The target is a SpoIIAA-like protein from Flavobacteriaceae.

Target sequence: MKSTPLATLDIDFATVKIYEHYVISQIKEGIVFEKKHLAKFHEIFETYYTGKPFVSIADRKNDYTIKPNMYMEQKFPSLVGIGVICYSEASYNISLFEQKFFKGNFSAFYSLKECISWAESIITKDNSKQ

Starting binder sequence: NDEKFFKKIISELREKIEKAKDDEEKEYYELALEAFESLVEAFRKAGGKRESFREALRKFVKLILEQ

The predicted pose of the binder on its target:
Amino acid sequence: MKSTPLATLDIDFATVKIYEHYVISQIKEGIVFEKKHLAKFHEIFETYYTGKPFVSIADRKNDYTIKPNMYMEQKFPSLVGIGVICYSEASYNISLFEQKFFKGNFSAFYSLKECISWAESIITKDNSKQ
Amino acid sequence: NDEKFFKKIISELREKIEKAKDDEEKEYYELALEAFESLVEAFRKAGGKRESFREALRKFVKLILEQ
Repeated sequence: MKSTPLATLDIDFATVKIYEHYVISQIKEGIVFEKKHLAKFHEIFETYYTGKPFVSIADRKNDYTIKPNMYMEQKFPSLVGIGVICYSEASYNISLFEQKFFKGNFSAFYSLKECISWAESIITKDNSKQ
Repeated sequence: NDEKFFKKIISELREKIEKAKDDEEKEYYELALEAFESLVEAFRKAGGKRESFREALRKFVKLILEQ
């Protein structure tokens, strides 16, 4: 199902689409993802998701680099999962080792539809714990 | 040639674990070793798709072991 994002942000290293319970980020080609980029994402999360459970979705259409320790530093309070959309088997296989570094819900998919469905299920489980 | 590469990287990761300066660095390299071994196992099972796993393994090494 396609929906209209609540906001679309075009920042220097990424396009970020804000939805009610998930955010979809598409990082630009060639970026090396570092603490400064994570800090910018946390600024955005603070604006739109403070006190509101959400899933962060990485749409990996472009080739960029992220060091696995960034996932160990991903500790935003309302973030309940990370989904990754992969466009090659190599990207999917890389996500399998990245999963080891994130303590929480982490999953990779070959399609946006599957990733969003998973994100919605994670949000449903989180709400039932309240 | 692939197996020689795997043995070299595993040895380097074990050395990093042994020489880790604190518990955080040790955990990082322990997770890296676990992840690498899992990816190597997937590579061995891949058959005709080995090149995509080889590319992933090389990127992993670059991200973890290169400054």

All structures and binding changes described here are computational predictions, not laboratory measurements.

## Round 1: Tyr28Ala

Tyr28, on the binder's second helix, rests against the target's Pro68, Asn69 and Phe101. The modeled complex suggests that Tyr28Ala loosens binding relative to the starting design, so the tyrosine stays.

The variant cannot be placed reliably on the target. Alanine probably leaves too little side chain to fill the space the ring occupied.

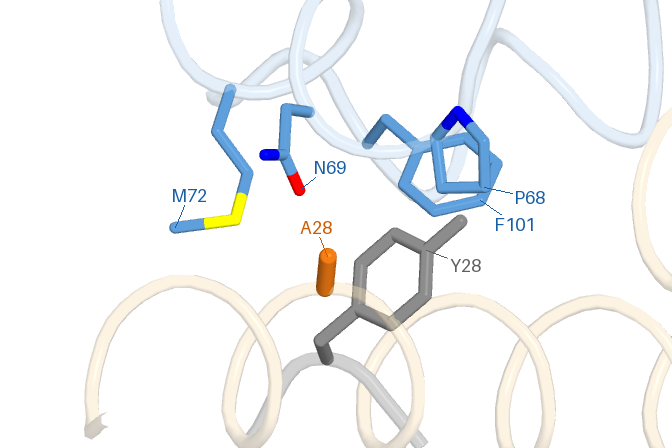
Tyr28Ala, with the old side chain in gray, the new one in orange, and target residues Pro68, Asn69, Met72 and Phe101 in blue. Dashes in these pictures mark polar contacts in a single prediction; only those that persist from model to model count as bonds in the text.

## Round 2: Ala35Gly

Further along the second helix, Ala35 lies against the target's Phe97 and Lys100. If Ala35Gly is made, the binder is predicted to bind better, and this becomes the best design so far.

Glycine only grazes those residues. Elsewhere, binder Arg50 gains a salt bridge to target Glu89, while binder Glu34 loses its bridge to Lys100. Removing the methyl group may let the helix settle differently, though the contacts offer no clear explanation.

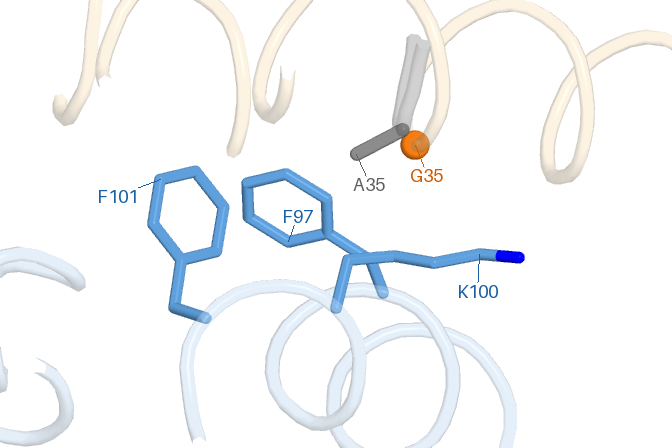
Ala35Gly beside target Phe97, Lys100 and Phe101.

## Round 3: Phe53Asp + Lys59Tyr

On the binder's third helix, Phe53 touches target Asn93, and Lys59 brushes target Asp63 and Tyr64. With Phe53Asp + Lys59Tyr, the binder is expected to hold the target less firmly, and neither substitution is kept.

Asp53 hydrogen-bonds to Asn93, and Tyr59 meets target Ile94, which binder Ala56 no longer touches. The hydrogen bond may not repay the cost of putting a charge where a hydrophobic ring sat, but this round alone cannot separate the substitutions.

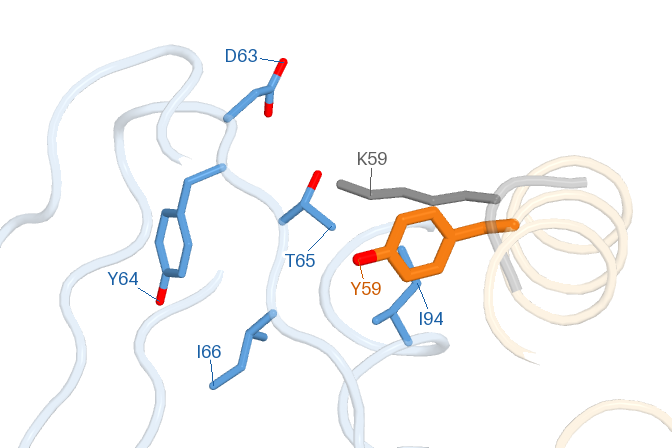
Lys59Tyr with target Asp63, Tyr64, Thr65, Ile66 and Ile94.

## Round 4: Lys59Tyr

Lys59Tyr now comes alone, replacing the lysine that skims target Asp63 and Tyr64. Predicted affinity for the target is about the same, and Lys59 stays.

The tyrosine leans on target Ile94 and Phe97 without evident benefit. Since it is tolerated by itself, Phe53Asp is the likelier cause of the loss in round 3.

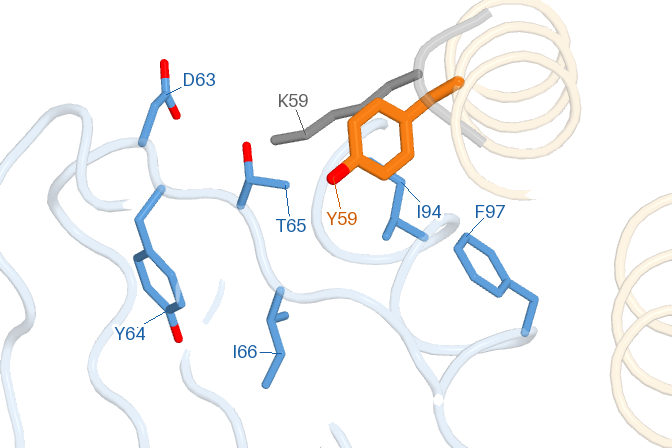
Lys59Tyr among target residues including Asp63, Tyr64, Ile94 and Phe97.

## Round 5: Phe53Tyr

This substitution adds a hydroxyl to the binder ring that touches target Asn93. Assuming the binder acquires Phe53Tyr, the complex is predicted to be about as stable as before, and the change is not adopted.

Tyrosine keeps the same contact, so the shared ring probably does the work.

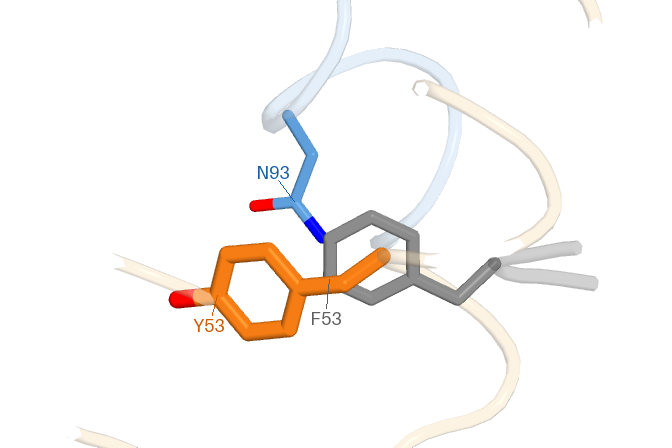
Phe53Tyr next to target Asn93.

## Round 6: Tyr28Arg + Ala56Tyr

Binder Tyr28 sits against target Pro68, Asn69 and Phe101, while Ala56, on the third helix, touches target Ile94. The Tyr28Arg + Ala56Tyr form is predicted to grip far less tightly than the best design so far and is discarded.

No dependable bound arrangement emerges. Arginine may be a poor stand-in for a ring on a largely nonpolar patch, and tyrosine may crowd the space around position 56. Either or both could be responsible.

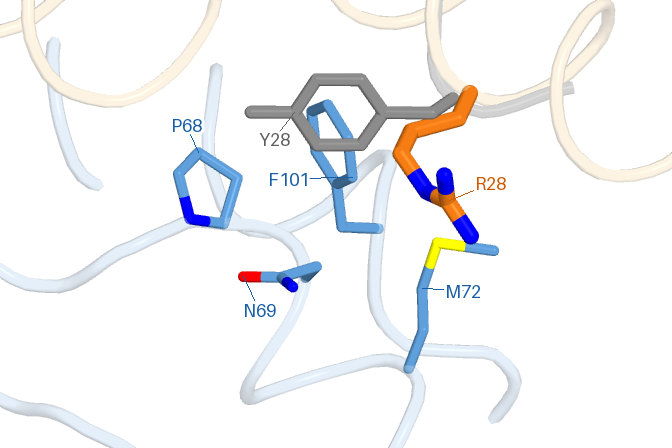
Tyr28Arg with target Pro68, Asn69, Met72 and Phe101.

## Round 7: Leu31Met + Ser52Val

Leu31, on the binder's second helix, contacts target Met72 and Phe101, and Ser52, on the third, contacts target Ala90. Modeling suggests that Leu31Met + Ser52Val loosens binding, so both original residues remain.

The binder's placement is too uncertain to read new contacts. Methionine is more flexible than leucine, and valine trades a hydroxyl for branched bulk, but neither can be singled out.

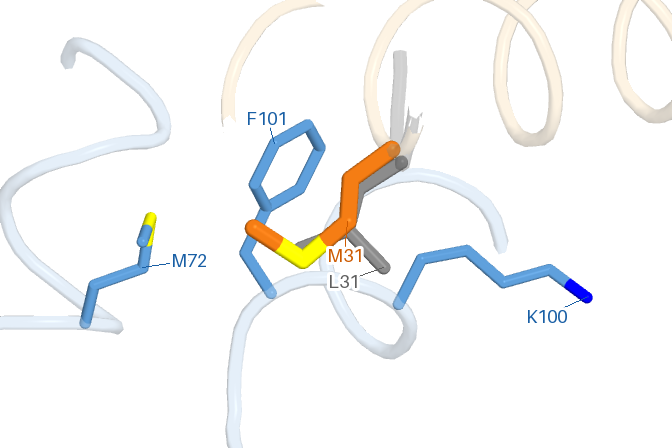
Leu31Met near target Met72, Lys100 and Phe101.

## Round 8: Phe60Val

Phe60, on the binder's third helix, meets the ring of target Phe97. If Phe60Val is made, binding is expected to improve, and the substitution is carried forward.

Valine still reaches Phe97. Binder Glu34 regains its salt bridge to target Lys100, while binder Ile64 loses touch with target Pro68. A smaller hydrophobic side chain may let the helices seat more comfortably around Phe97.

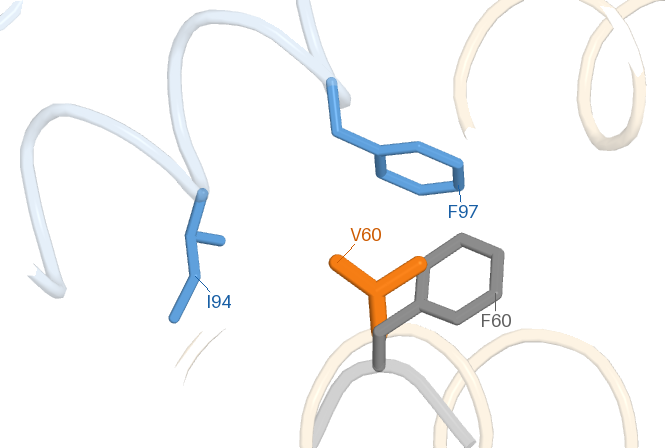
Phe60Val beside target Ile94 and Phe97.

## Round 9: Ser38Asp

Ser38, on the binder's second helix, makes only glancing contact with target Lys100. With Ser38Asp, the binder is predicted to hold the target far more firmly, making this the best design so far.

Asp38 lies against Lys100 and forms a salt bridge with it. Binder Ser52 and Glu55 also pick up target Glu89 and Ala90, respectively, while Ala56 leaves target Ile94. The likely reason for the gain is charge pairing: one helical turn from Glu34, the new carboxylate is well placed to share the same lysine.

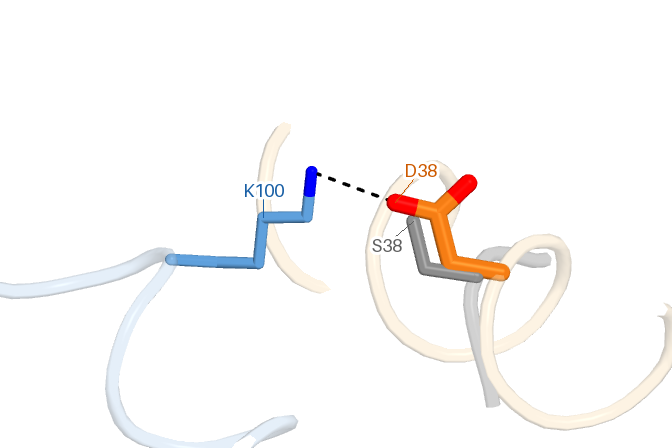
Ser38Asp next to target Lys100.

## Round 10: Tyr28Arg + Ser52Ala

Binder Tyr28 now contacts target Pro68, Asn69, Met72 and Phe101, and binder Ser52 hydrogen-bonds to target Glu89. After Tyr28Arg + Ser52Ala, computed affinity is much worse, and the pair is dropped.

Arg28 retains only Met72. Ala52 touches Glu89 without the hydrogen bond, and binder Leu39 gains contact with target Phe97. Given rounds 1 and 6, losing the tyrosine is probably the main cost, although the serine's hydroxyl may matter too.

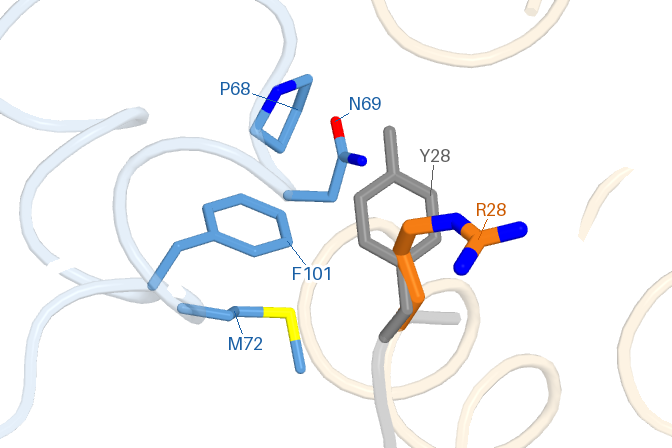
Tyr28Arg amid target Pro68, Asn69, Met72 and Phe101.

## Round 11: Asp38Ser + Leu39Tyr

Binder Asp38 pairs with target Lys100, and its neighbor Leu39 rests on target Asn93. Assuming the binder acquires Asp38Ser + Leu39Tyr, the complex is expected to be far less stable, so neither is retained.

Ser38 scarcely reaches Lys100, while Tyr39 stays on Asn93. Binder Tyr28 and Glu55 lose target Pro68 and Ala90, respectively. Undoing round 9's salt bridge could explain much of the drop, leaving the share due to Tyr39 unknown.

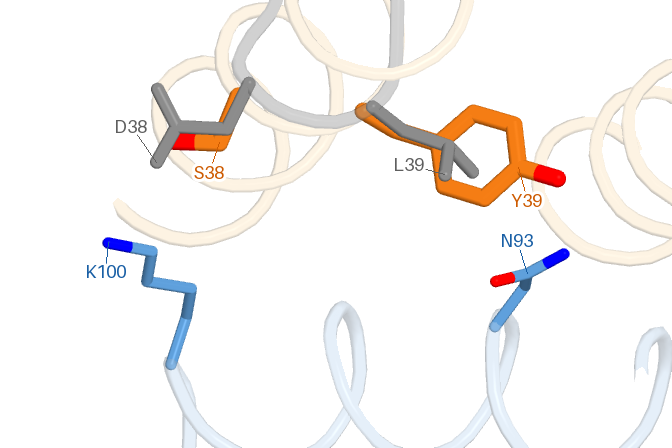
Asp38Ser + Leu39Tyr with target Asn93 and Lys100.

## Round 12: Ala32Val

Ala32, on the binder's second helix, lightly touches target Phe97 and Phe101. The Ala32Val form is predicted to grip the target far less tightly, and alanine stays.

Valine presses against Phe101, but binder Glu27 and Tyr28 both lose target Met72. The extra bulk plausibly wedges this end of the helix away from the target, and valine is also less suited to helices than alanine.

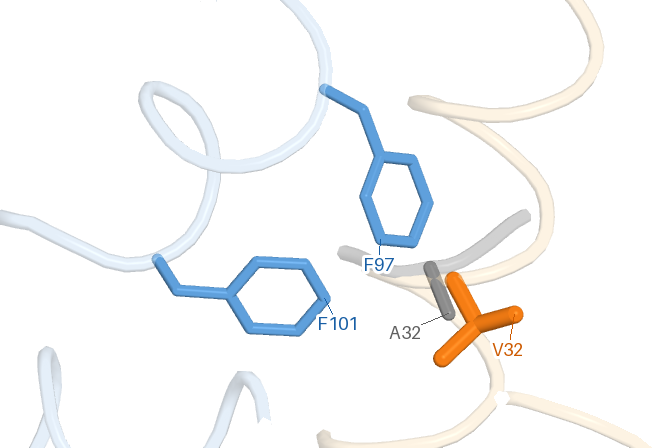
Ala32Val beside target Phe97 and Phe101.

## Round 13: Asp38Ser + Arg50Lys

Binder Asp38 forms a salt bridge with target Lys100, as Arg50, in a binder loop, does with target Glu89. The modeled complex suggests that Asp38Ser + Arg50Lys greatly loosens binding, and the best design so far stands.

Lys50 preserves the bridge to Glu89, and binder Lys59 gains one to target Asp63, but Ser38 only brushes Lys100. The missing aspartate is again the likely cause, and a charge pair elsewhere does not appear to make up for it.

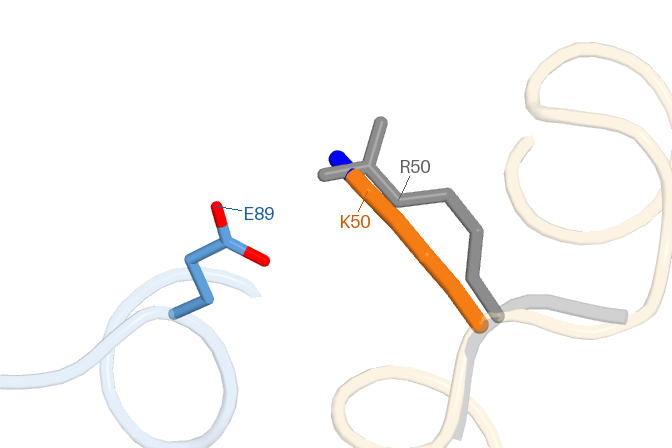
Arg50Lys next to target Glu89.

## Round 14: Ala42Lys + Phe53Leu

Ala42, on the binder's second helix, has no consistent target contact, while binder Phe53 touches target Asn93. If Ala42Lys + Phe53Leu is made, the binder is predicted to bind better, and both are carried forward.

Lys42 hydrogen-bonds to Asn93 and Leu53 remains against it, though binder Leu31 loses target Met72. The gain could come from lysine's long reach to the asparagine, from leucine's fit, or from both.

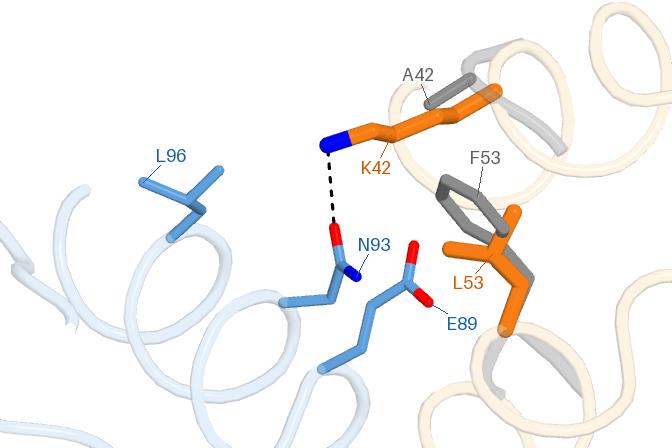
Ala42Lys + Phe53Leu with target Glu89, Asn93 and Leu96.

## Round 15: Leu31Ile

Binder Leu31 now leans on target Phe101. With Leu31Ile, the binder is expected to hold the target about as firmly, so leucine stays.

Isoleucine touches both Phe101 and target Lys100, and close packing against that lysine shifts from binder Glu34 to Asp38. A hydrophobic side chain of the same size seems to serve equally well.

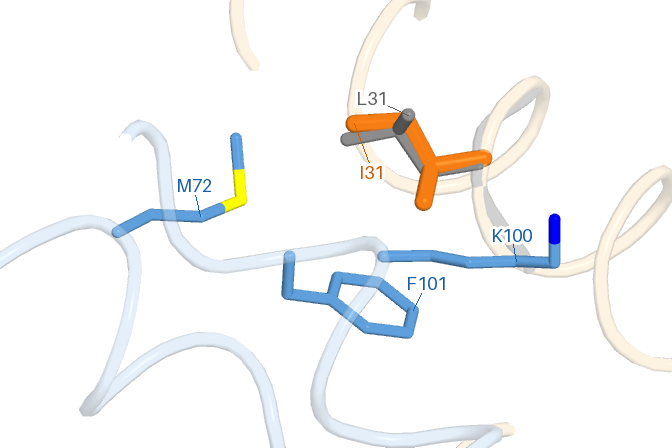
Leu31Ile near target Met72, Lys100 and Phe101.

## Round 16: Leu39Phe

Leu39Phe puts a ring in place of the binder leucine lying against target Asn93. Predicted affinity worsens, and the substitution is left out.

Phe39 still touches Asn93, and binder Leu31 and Ala56 gain target Met72 and Ala90, respectively. These contacts do not explain the loss, though a rigid ring may fit less well than leucine.

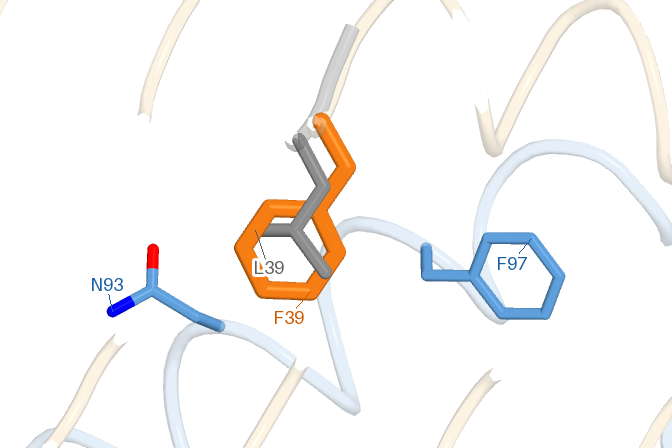
Leu39Phe beside target Asn93 and Phe97.

## Round 17: Lys59Tyr

Binder Lys59 now rests against target Ile94, a different setting from round 4. Assuming the binder acquires Lys59Tyr, the modeled complex is about as stable as before, and lysine is retained.

Tyrosine also contacts Ile94. Its ring and lysine's hydrocarbon stem probably offer comparable nonpolar surfaces.

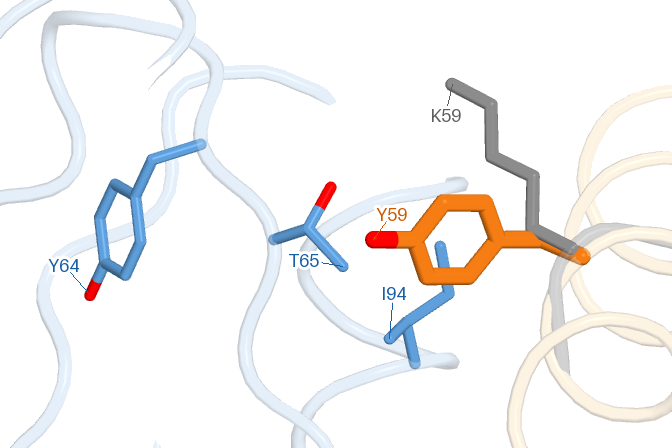
Lys59Tyr with target Tyr64, Thr65 and Ile94.

## Round 18: Ser52Asp

Binder Ser52 touches target Glu89 and Ala90 and hydrogen-bonds to the glutamate. The Ser52Asp form is predicted to grip about as tightly as the best design so far, so serine stays.

Asp52 keeps both neighbors and hydrogen-bonds to target Asn93, but brings its negative charge close to Glu89. The new bond and the repulsion may roughly cancel.

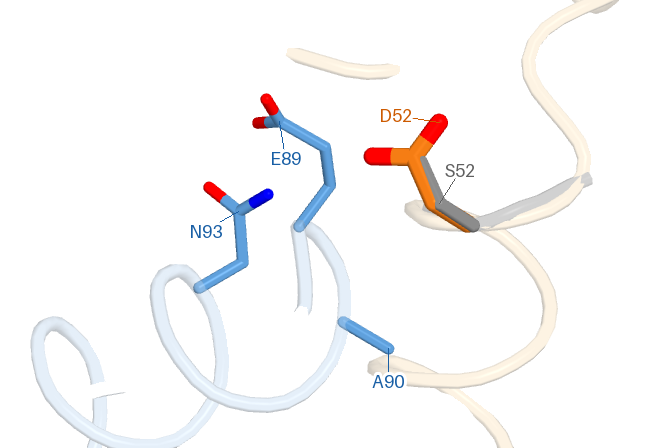
Ser52Asp among target Glu89, Ala90 and Asn93.

## The resulting design

The best design overall comes from round 14 and carries Ala35Gly + Ser38Asp + Ala42Lys + Phe53Leu + Phe60Val. It is predicted to bind far better than the starting design, with a confidently modeled interface.

Final binder sequence: NDEKFFKKIISELREKIEKAKDDEEKEYYELALEGFEDLVEKFRKAGGKRESLREALRKVVKLILEQ

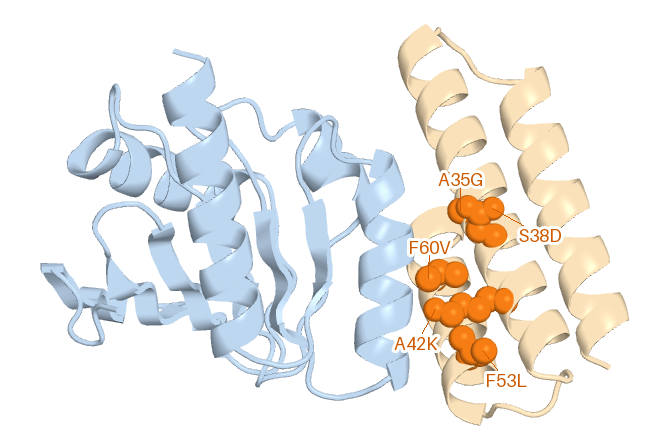
The whole final complex, with the target in pale blue, the binder in pale orange, and side chains that differ from the start as orange spheres.

## What this target wants from a binder

On the binder's second helix, the predictions favor tyrosine at 28, spread over target Pro68, Asn69, Met72 and Phe101, and aspartate at 38, joining Glu34 around target Lys100. Between them, they favor leucine or isoleucine at 31 and very small residues facing the target's Phe97 and Phe101: alanine at 32 and glycine at 35.

Around target Asn93, they favor binder Leu39 and the combination of Lys42 with Leu53. Target Glu89 is met by a positive charge at binder position 50 and a small polar residue at 52. Against target Ile94 and Phe97, valine is preferred to phenylalanine at binder position 60, while 59 accepts lysine or tyrosine.

The predictions argue against giving up the binder's Tyr28 or Asp38, adding bulk at 32, placing an aromatic ring at 39 and, less certainly, putting a negative charge at 53.